Biochemist: What is the target, and where does the binder sit?

Structural biologist: It is a globin domain-containing protein from Phenylobacterium. The site is a mostly helical surface with adjoining loops, and the 71-residue minibinder lays beta strands against it. Every structure and binding outcome here is computed, with nothing measured.

Biochemist: The target sequence is: MADRGLVVWSLERVGELHGDPTPQVYARLFAASPELEGMFLLDRQGAARGAMLGHVIDTLIDLAGPKAYGANMIYAEMTNHQGLGVPPAQFVTFFDVVRSVFRELLGAEWTAEVDEAWDDTLRDVKSIVAKVEAAQAAA

The starting binder is: MKYRYNVSYVTNDDGVVGGKTYDFELDEEIPETVMDDFIKKDPKITFILVYIYYLDEKGDLQAKTYPRQLN

Predicted structure:
């Protein structure tokens, strides 16, 4: 049984060790998907990128805990992204990028237990994305 | 000052879940009023997310977000 509290712990720990990880997250996203960089040309100071990462972090905290609004947040964000022409698979990829950056930043502190907690939480994200895709297709 | 709004929301109509998104500009930063107006017009909304984008006095893009879960 995974301890999802370790997702919250890892988010706090990265903040303690490295501060705001937004630059590292977007650097990795753009390395994997260079075509996305053009969407952020006016975001010179990273405020929009920071806001988008903040929603991913809030979603992870919710899904690791109370599960009060995370599914709805994913739905709303996917609806916004659909209007921008961003495919649903890219939404899932962003969560995977965040995980990979946090794993790198934590190094040895990314234990097997932390890894399992992120696997379990991201499994929920992928399940929710699949349900949103199905709902959008039936509409 | 011009504020660009994106309003994205989730509806539930007797178990049929849907989503809508709207983009517009206002001269005021009034996220609560904007949210209340959408909620009044569509009573099936279960979650609403407002993004507000604007250029500050230095010309840098700023973003604020306002999520609201409804019962």
């Amino acid at each position: 049984m995974a301890d999802r509290g370790l997702v919250v712990w890892s988010l706090e720990r990265v903040g303690e060790l490295h501060g705001d990880p937004t630059p590292q997250v977007y650097a990795r996203l753009f390395a994997a998907s260079p075509e996305l960089e053009g969407m952020f040309l006016l975001d010179r100071q990273g405020a929009a990128r920071g806001a988008m990462l903040g929603h991913v972090i809030d979603t992870l905290i919710d899904l690791a805990g109370p599960k009060a609004y995370g599914a709805n947040m994913i739905y709303a964000e996917m609806t916004n992204h659909q209007g921008l022409g961003v495919p649903p698979a890219q939404f899932v990829t962003f969560f995977d990028v965040v995980r990979s950056v946090f794993r790198e930043l934590l190094g040895a502190e990314w234990t097997a237990e932390v890894d399992e907690a992120w696997d379990d939480t991201l499994r929920d994200v992928k399940s929710i994305v699949a349900k949103v895709e199905a709902a959008q297709a039936a509409a | 000052m011009k504020y660009r709004y994106n309003v994205s929301y989730v509806t539930n109509d007797d178990g049929v879940v849907g989503g809508k998104t709207y983009d517009f500009e206002l001269d005021e930063e009034i996220p609560e009023t904007v949210m209340d107006d959408f909620i009044k017009k569509d009573p099936k909304i279960t979650f609403i997310l407002v993004y507000i984008y604007y250029l500050d006095e230095k010309g840098d893009l700023q973003a604020k977000t306002y999520p609201r879960q409804l019962n």

Each mutation is in the binder, and each mutant is compared with the best design so far. What does A63S do?

Structural biologist: Binder Ala63, on the fourth strand, rests against target Ala48. Serine is predicted to weaken binding. No reliable pose emerges, but a hydroxyl probably suits this nonpolar spot poorly.

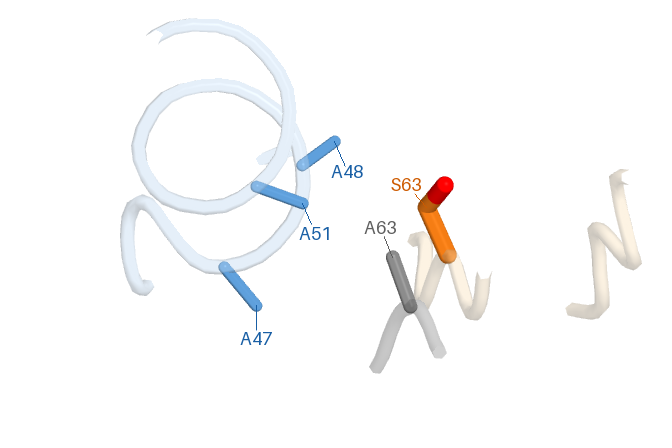
A63S beside target Ala47, Ala48 and Ala51, with the old side chain gray, the new one orange and target residues blue. These views use one predicted model apiece and draw its polar contacts as dashes; the discussion ignores those that don't recur across predictions.

Biochemist: What about D60F, on the same strand?

Structural biologist: Asp60 forms a salt bridge with target Arg44 and leans on Gln45. The modelled interaction stays about the same. Phenylalanine keeps the Gln45 contact without the salt bridge, suggesting that the charge pair is dispensable.

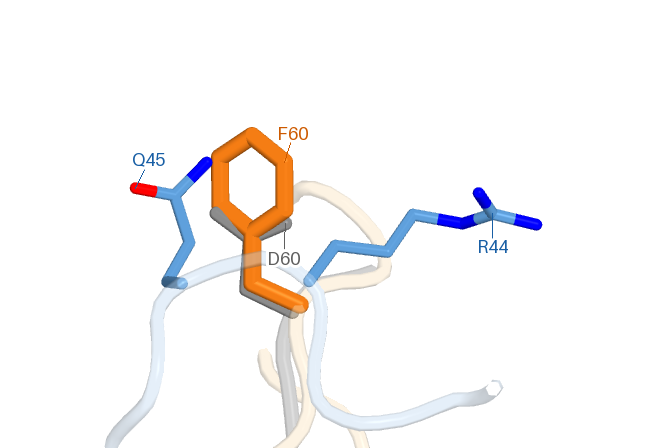
D60F with target Arg44 and Gln45.

Biochemist: And V10I, on the first strand?

Structural biologist: Val10 nestles against target Tyr75 and Ala76. The mutant is expected to be a weaker binder. Its placement is uncertain, though the space may be too snug for an extra carbon.

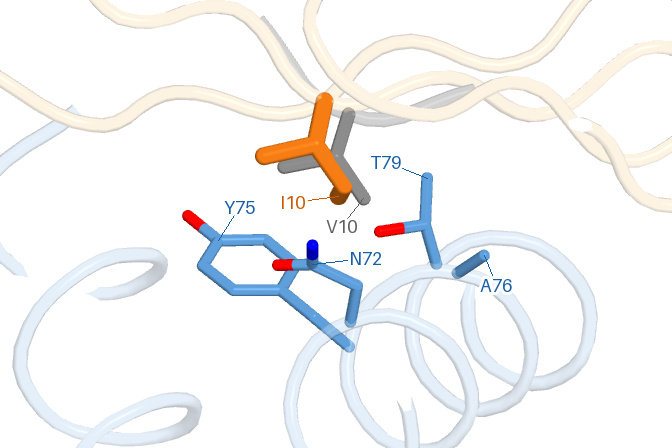
V10I with target Asn72, Tyr75, Ala76 and Thr79.

Biochemist: How does Y53F fare?

Structural biologist: Tyr53, on the third strand, only grazes target Ala48. Predicted binding is essentially unchanged. Phenylalanine settles against target Ala48 and Met52, but neither that packing nor the lost hydroxyl seems to matter much.

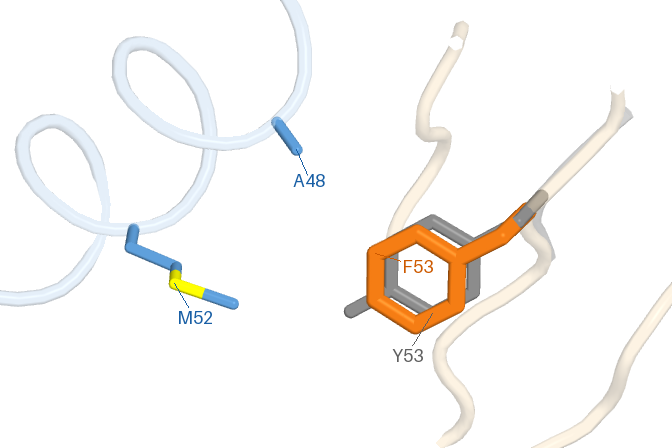
Y53F with target Ala48 and Met52.

Biochemist: What happens with A63M?

Structural biologist: This replaces the alanine touching target Ala48, and the modelled interaction holds level. Methionine reaches target Ala48, Ala51 and Met52, and binder Leu61 also meets Ala48. However, binder Thr65 loses its hydrogen bond and packing with target His55, so gains and losses may cancel.

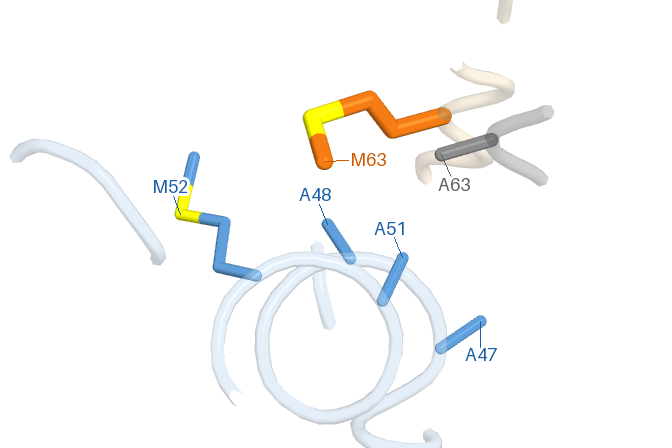
A63M with target Ala47, Ala48, Ala51 and Met52.

Biochemist: And K20M, on the second strand?

Structural biologist: Lys20 just brushes target Thr79. The mutant is expected to bind about as well. Methionine is equally peripheral, which probably explains why removing the charge matters little.

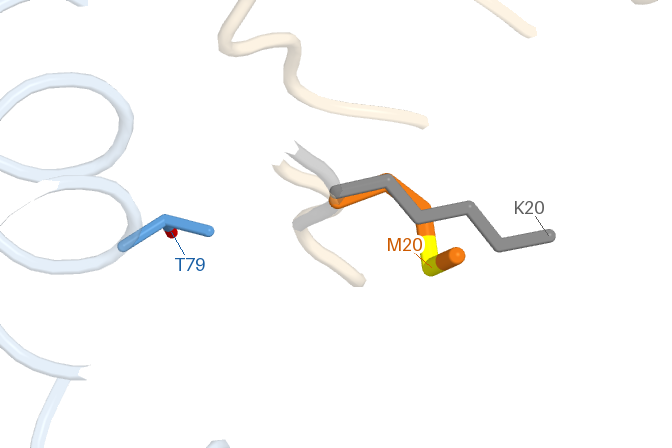
K20M with target Thr79.

Biochemist: What does D23R do, further along that strand?

Structural biologist: Asp23 has no consistent contact with the target. Arginine is predicted to strengthen binding, making this the best design so far. It hydrogen-bonds to target Asn80, including its backbone, and lies against Leu84. Binder Thr21 also gains packing and a hydrogen bond to the Asn80 backbone. Arginine's length and hydrogen-bond donors likely engage a patch that aspartate cannot reach.

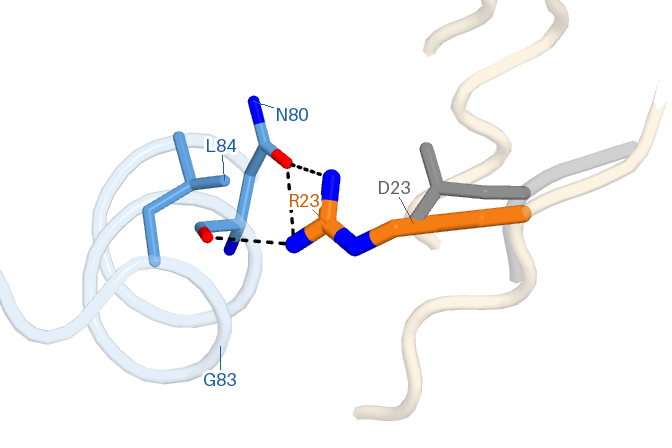
D23R with target Asn80, Gly83 and Leu84.

Biochemist: With Arg23 carried forward, what about F47D?

Structural biologist: Phe47, on the third strand, covers target Tyr69, Asn72, Met73 and Ala76. The modelled interaction gets much weaker. There is no dependable pose to inspect, but aspartate presumably removes a broad nonpolar contact and puts a charge where it is costly to bury.

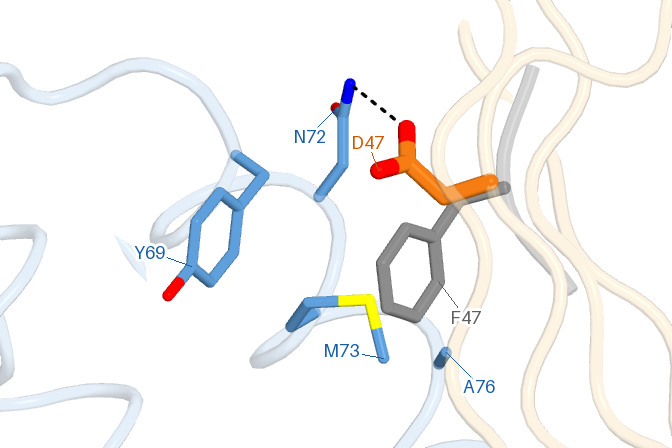
F47D with target Tyr69, Asn72, Met73 and Ala76.

Biochemist: And F47S?

Structural biologist: It replaces the same ring over the same target patch. Serine is predicted to weaken binding, though less than aspartate, and again the pose is unresolved. Since a neutral replacement also suffers, the ring's packing itself probably matters.

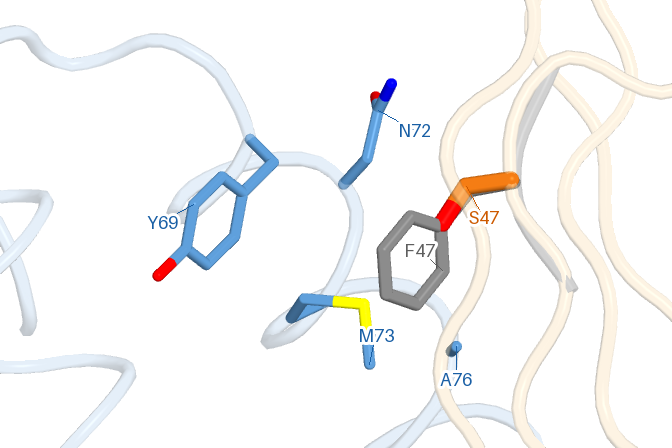
F47S with target Tyr69, Asn72, Met73 and Ala76.

Biochemist: How does V10Y compare?

Structural biologist: Val10 still sits against target Tyr75 and Ala76. The tyrosine mutant is expected to be a far weaker binder, and it cannot be placed with confidence. Crowding would fit both replacements here, with the larger one costing more.

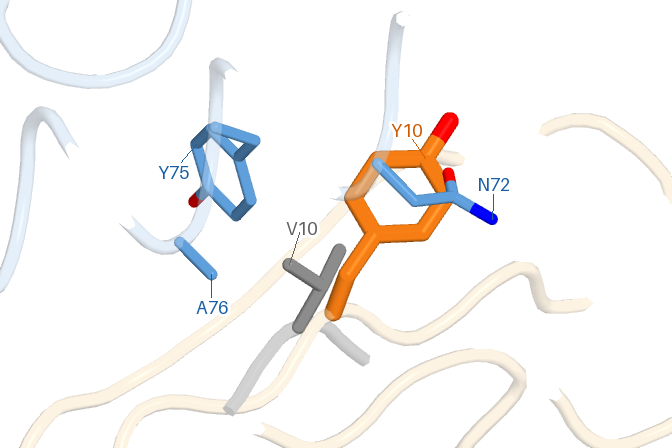
V10Y with target Asn72, Tyr75 and Ala76.

Biochemist: What about A63V?

Structural biologist: Ala63 still touches target Ala48. The modelled interaction gets stronger, and this becomes the best design so far. Valine meets target Ala47, Ala48 and Ala51, although binder Leu61 loses a backbone hydrogen bond to target Leu42. A compact, branched, nonpolar side chain seems to suit this alanine patch better than polar serine or long methionine.

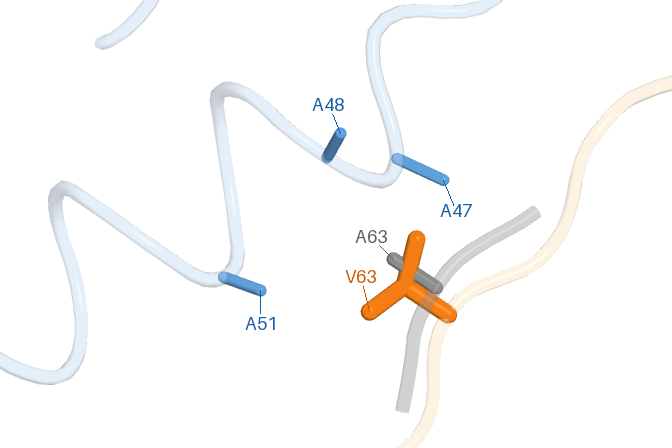
A63V with target Ala47, Ala48 and Ala51.

Biochemist: On the design with Arg23 and Val63, what does G18K do?

Structural biologist: Gly18, on the second strand, skims target Tyr75. Predicted binding hardly moves. Lysine makes no closer contact, so its side chain may simply face solvent.

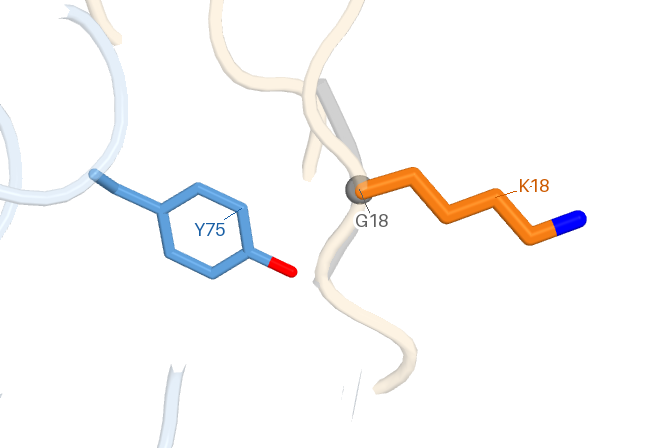
G18K with target Tyr75.

Biochemist: And P67D, on the fourth strand?

Structural biologist: Pro67 rests on target Met73. The modelled interaction is about as strong as before. Aspartate scarcely reaches Met73, while binder Leu49 exchanges target His55 for Met73 and binder Phe47 loses target Tyr69. Proline's contact apparently contributes little.

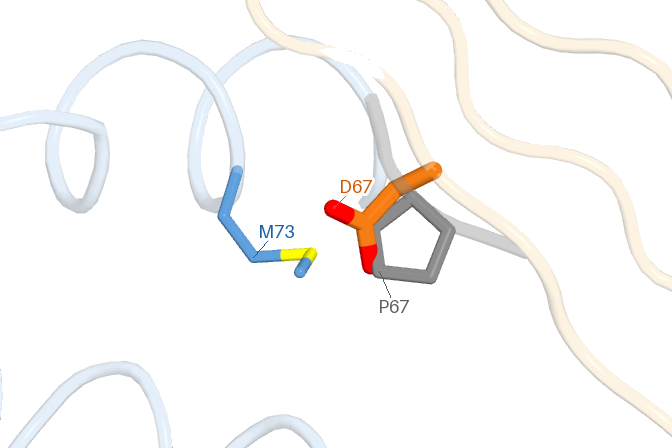
P67D with target Met73.

Biochemist: What happens with L49E?

Structural biologist: Leu49, on the third strand, lies against target His55, Ala76 and Glu77. Glutamate is predicted to weaken binding greatly. No trustworthy pose results, but losing hydrophobic packing and placing a negative charge beside Glu77 are both plausible causes.

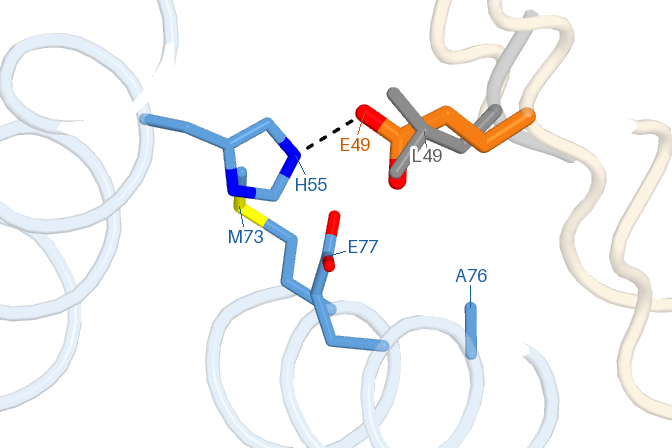
L49E with target His55, Met73, Ala76 and Glu77.

Biochemist: How does P67Y fare?

Structural biologist: It replaces the proline on target Met73. This mutant is expected to be a much stronger binder and becomes the best design so far. Tyrosine spreads across target His55, Tyr69 and Met73 and hydrogen-bonds to Asp58, while binder Leu49 shifts from His55 to Met73. That shift also accompanies aspartate, so the gain more likely comes from the ring and its hydroxyl.

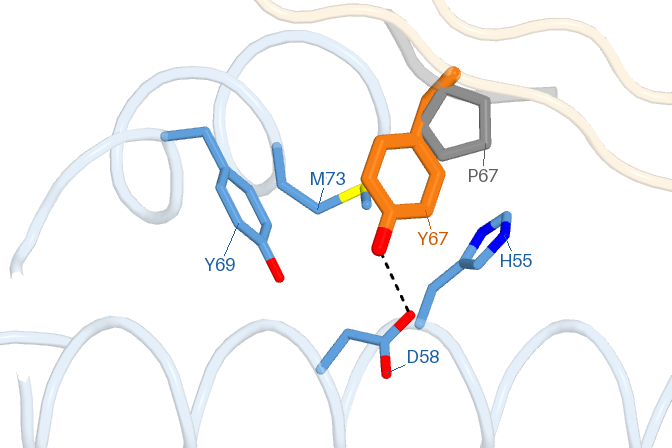
P67Y with target His55, Asp58, Tyr69 and Met73.

Biochemist: With Tyr67 kept too, what about T46I?

Structural biologist: Thr46, on the third strand, has only a glancing contact with target Asn72. No real change in binding is predicted. Isoleucine stays just as marginal, so its added hydrophobicity probably finds little to cover.

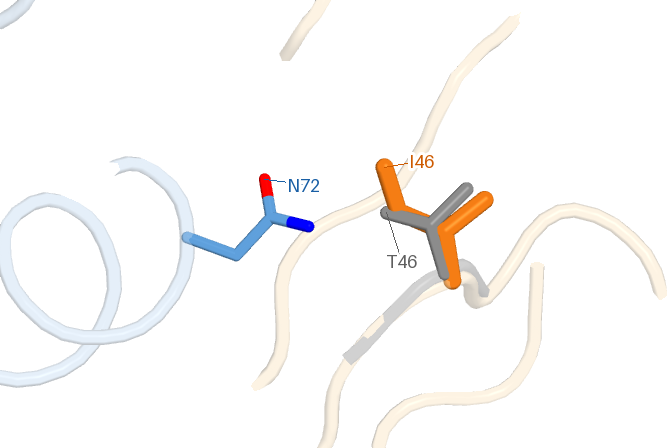
T46I with target Asn72.

Biochemist: And V17I?

Structural biologist: Val17, on the second strand, sits against target Tyr75 and hydrogen-bonds to it through the binder backbone. The modelled interaction stays level. Isoleucine preserves both contacts, as seems reasonable for a similar side chain and a bond made by the main chain.

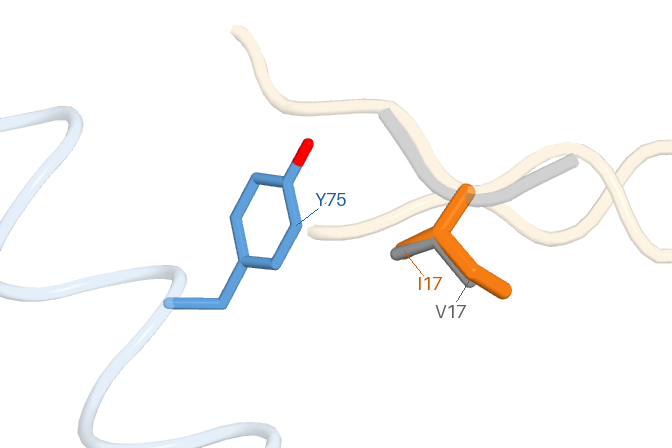
V17I with target Tyr75.

Biochemist: What does G18S do?

Structural biologist: Gly18 lies at the fringe of target Tyr75. The mutant is expected to bind much as before. Serine, like lysine, only brushes that residue, suggesting a tolerant position.

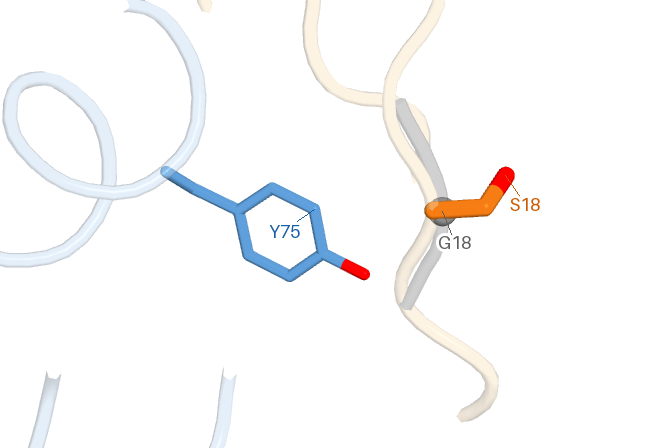
G18S with target Tyr75.

Biochemist: Which design is best overall?

Structural biologist: The one carrying D23R, A63V and P67Y. It has a confidently modelled interface and is expected to be a far stronger binder than the starting design.

Its sequence is: MKYRYNVSYVTNDDGVVGGKTYRFELDEEIPETVMDDFIKKDPKITFILVYIYYLDEKGDLQVKTYYRQLN

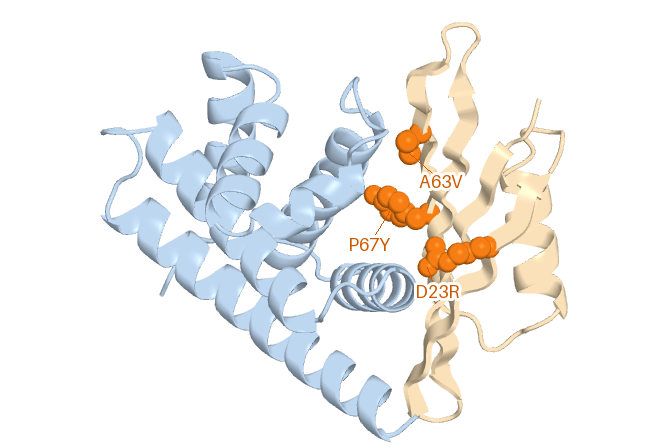
The final complex, with the target pale blue, the binder pale orange and side chains that differ from the start as orange spheres.

Biochemist: So what does this target want from a binder?

Structural biologist: The predictions favor a hydrophobic center over target Met73, Tyr75 and Ala76, with an aromatic ring at binder position 47, leucine at 49 and a side chain no bulkier than valine at 10. Around it, they favor tyrosine at 67 to pack and reach target Asp58, compact nonpolar valine at 63 against target Ala47 and Ala48, and arginine at 23 to hydrogen-bond with target Asn80.

Binder Tyr51 and Thr65 also hydrogen-bond to target His55, and binder Gln69 to target Asn72, though no mutant tests them directly. Binder positions 17, 18, 20, 46, 53 and 60 tolerate the replacements tried. The predictions argue against acidic residues at 47 or 49, serine at 47 or 63, and extra bulk at 10.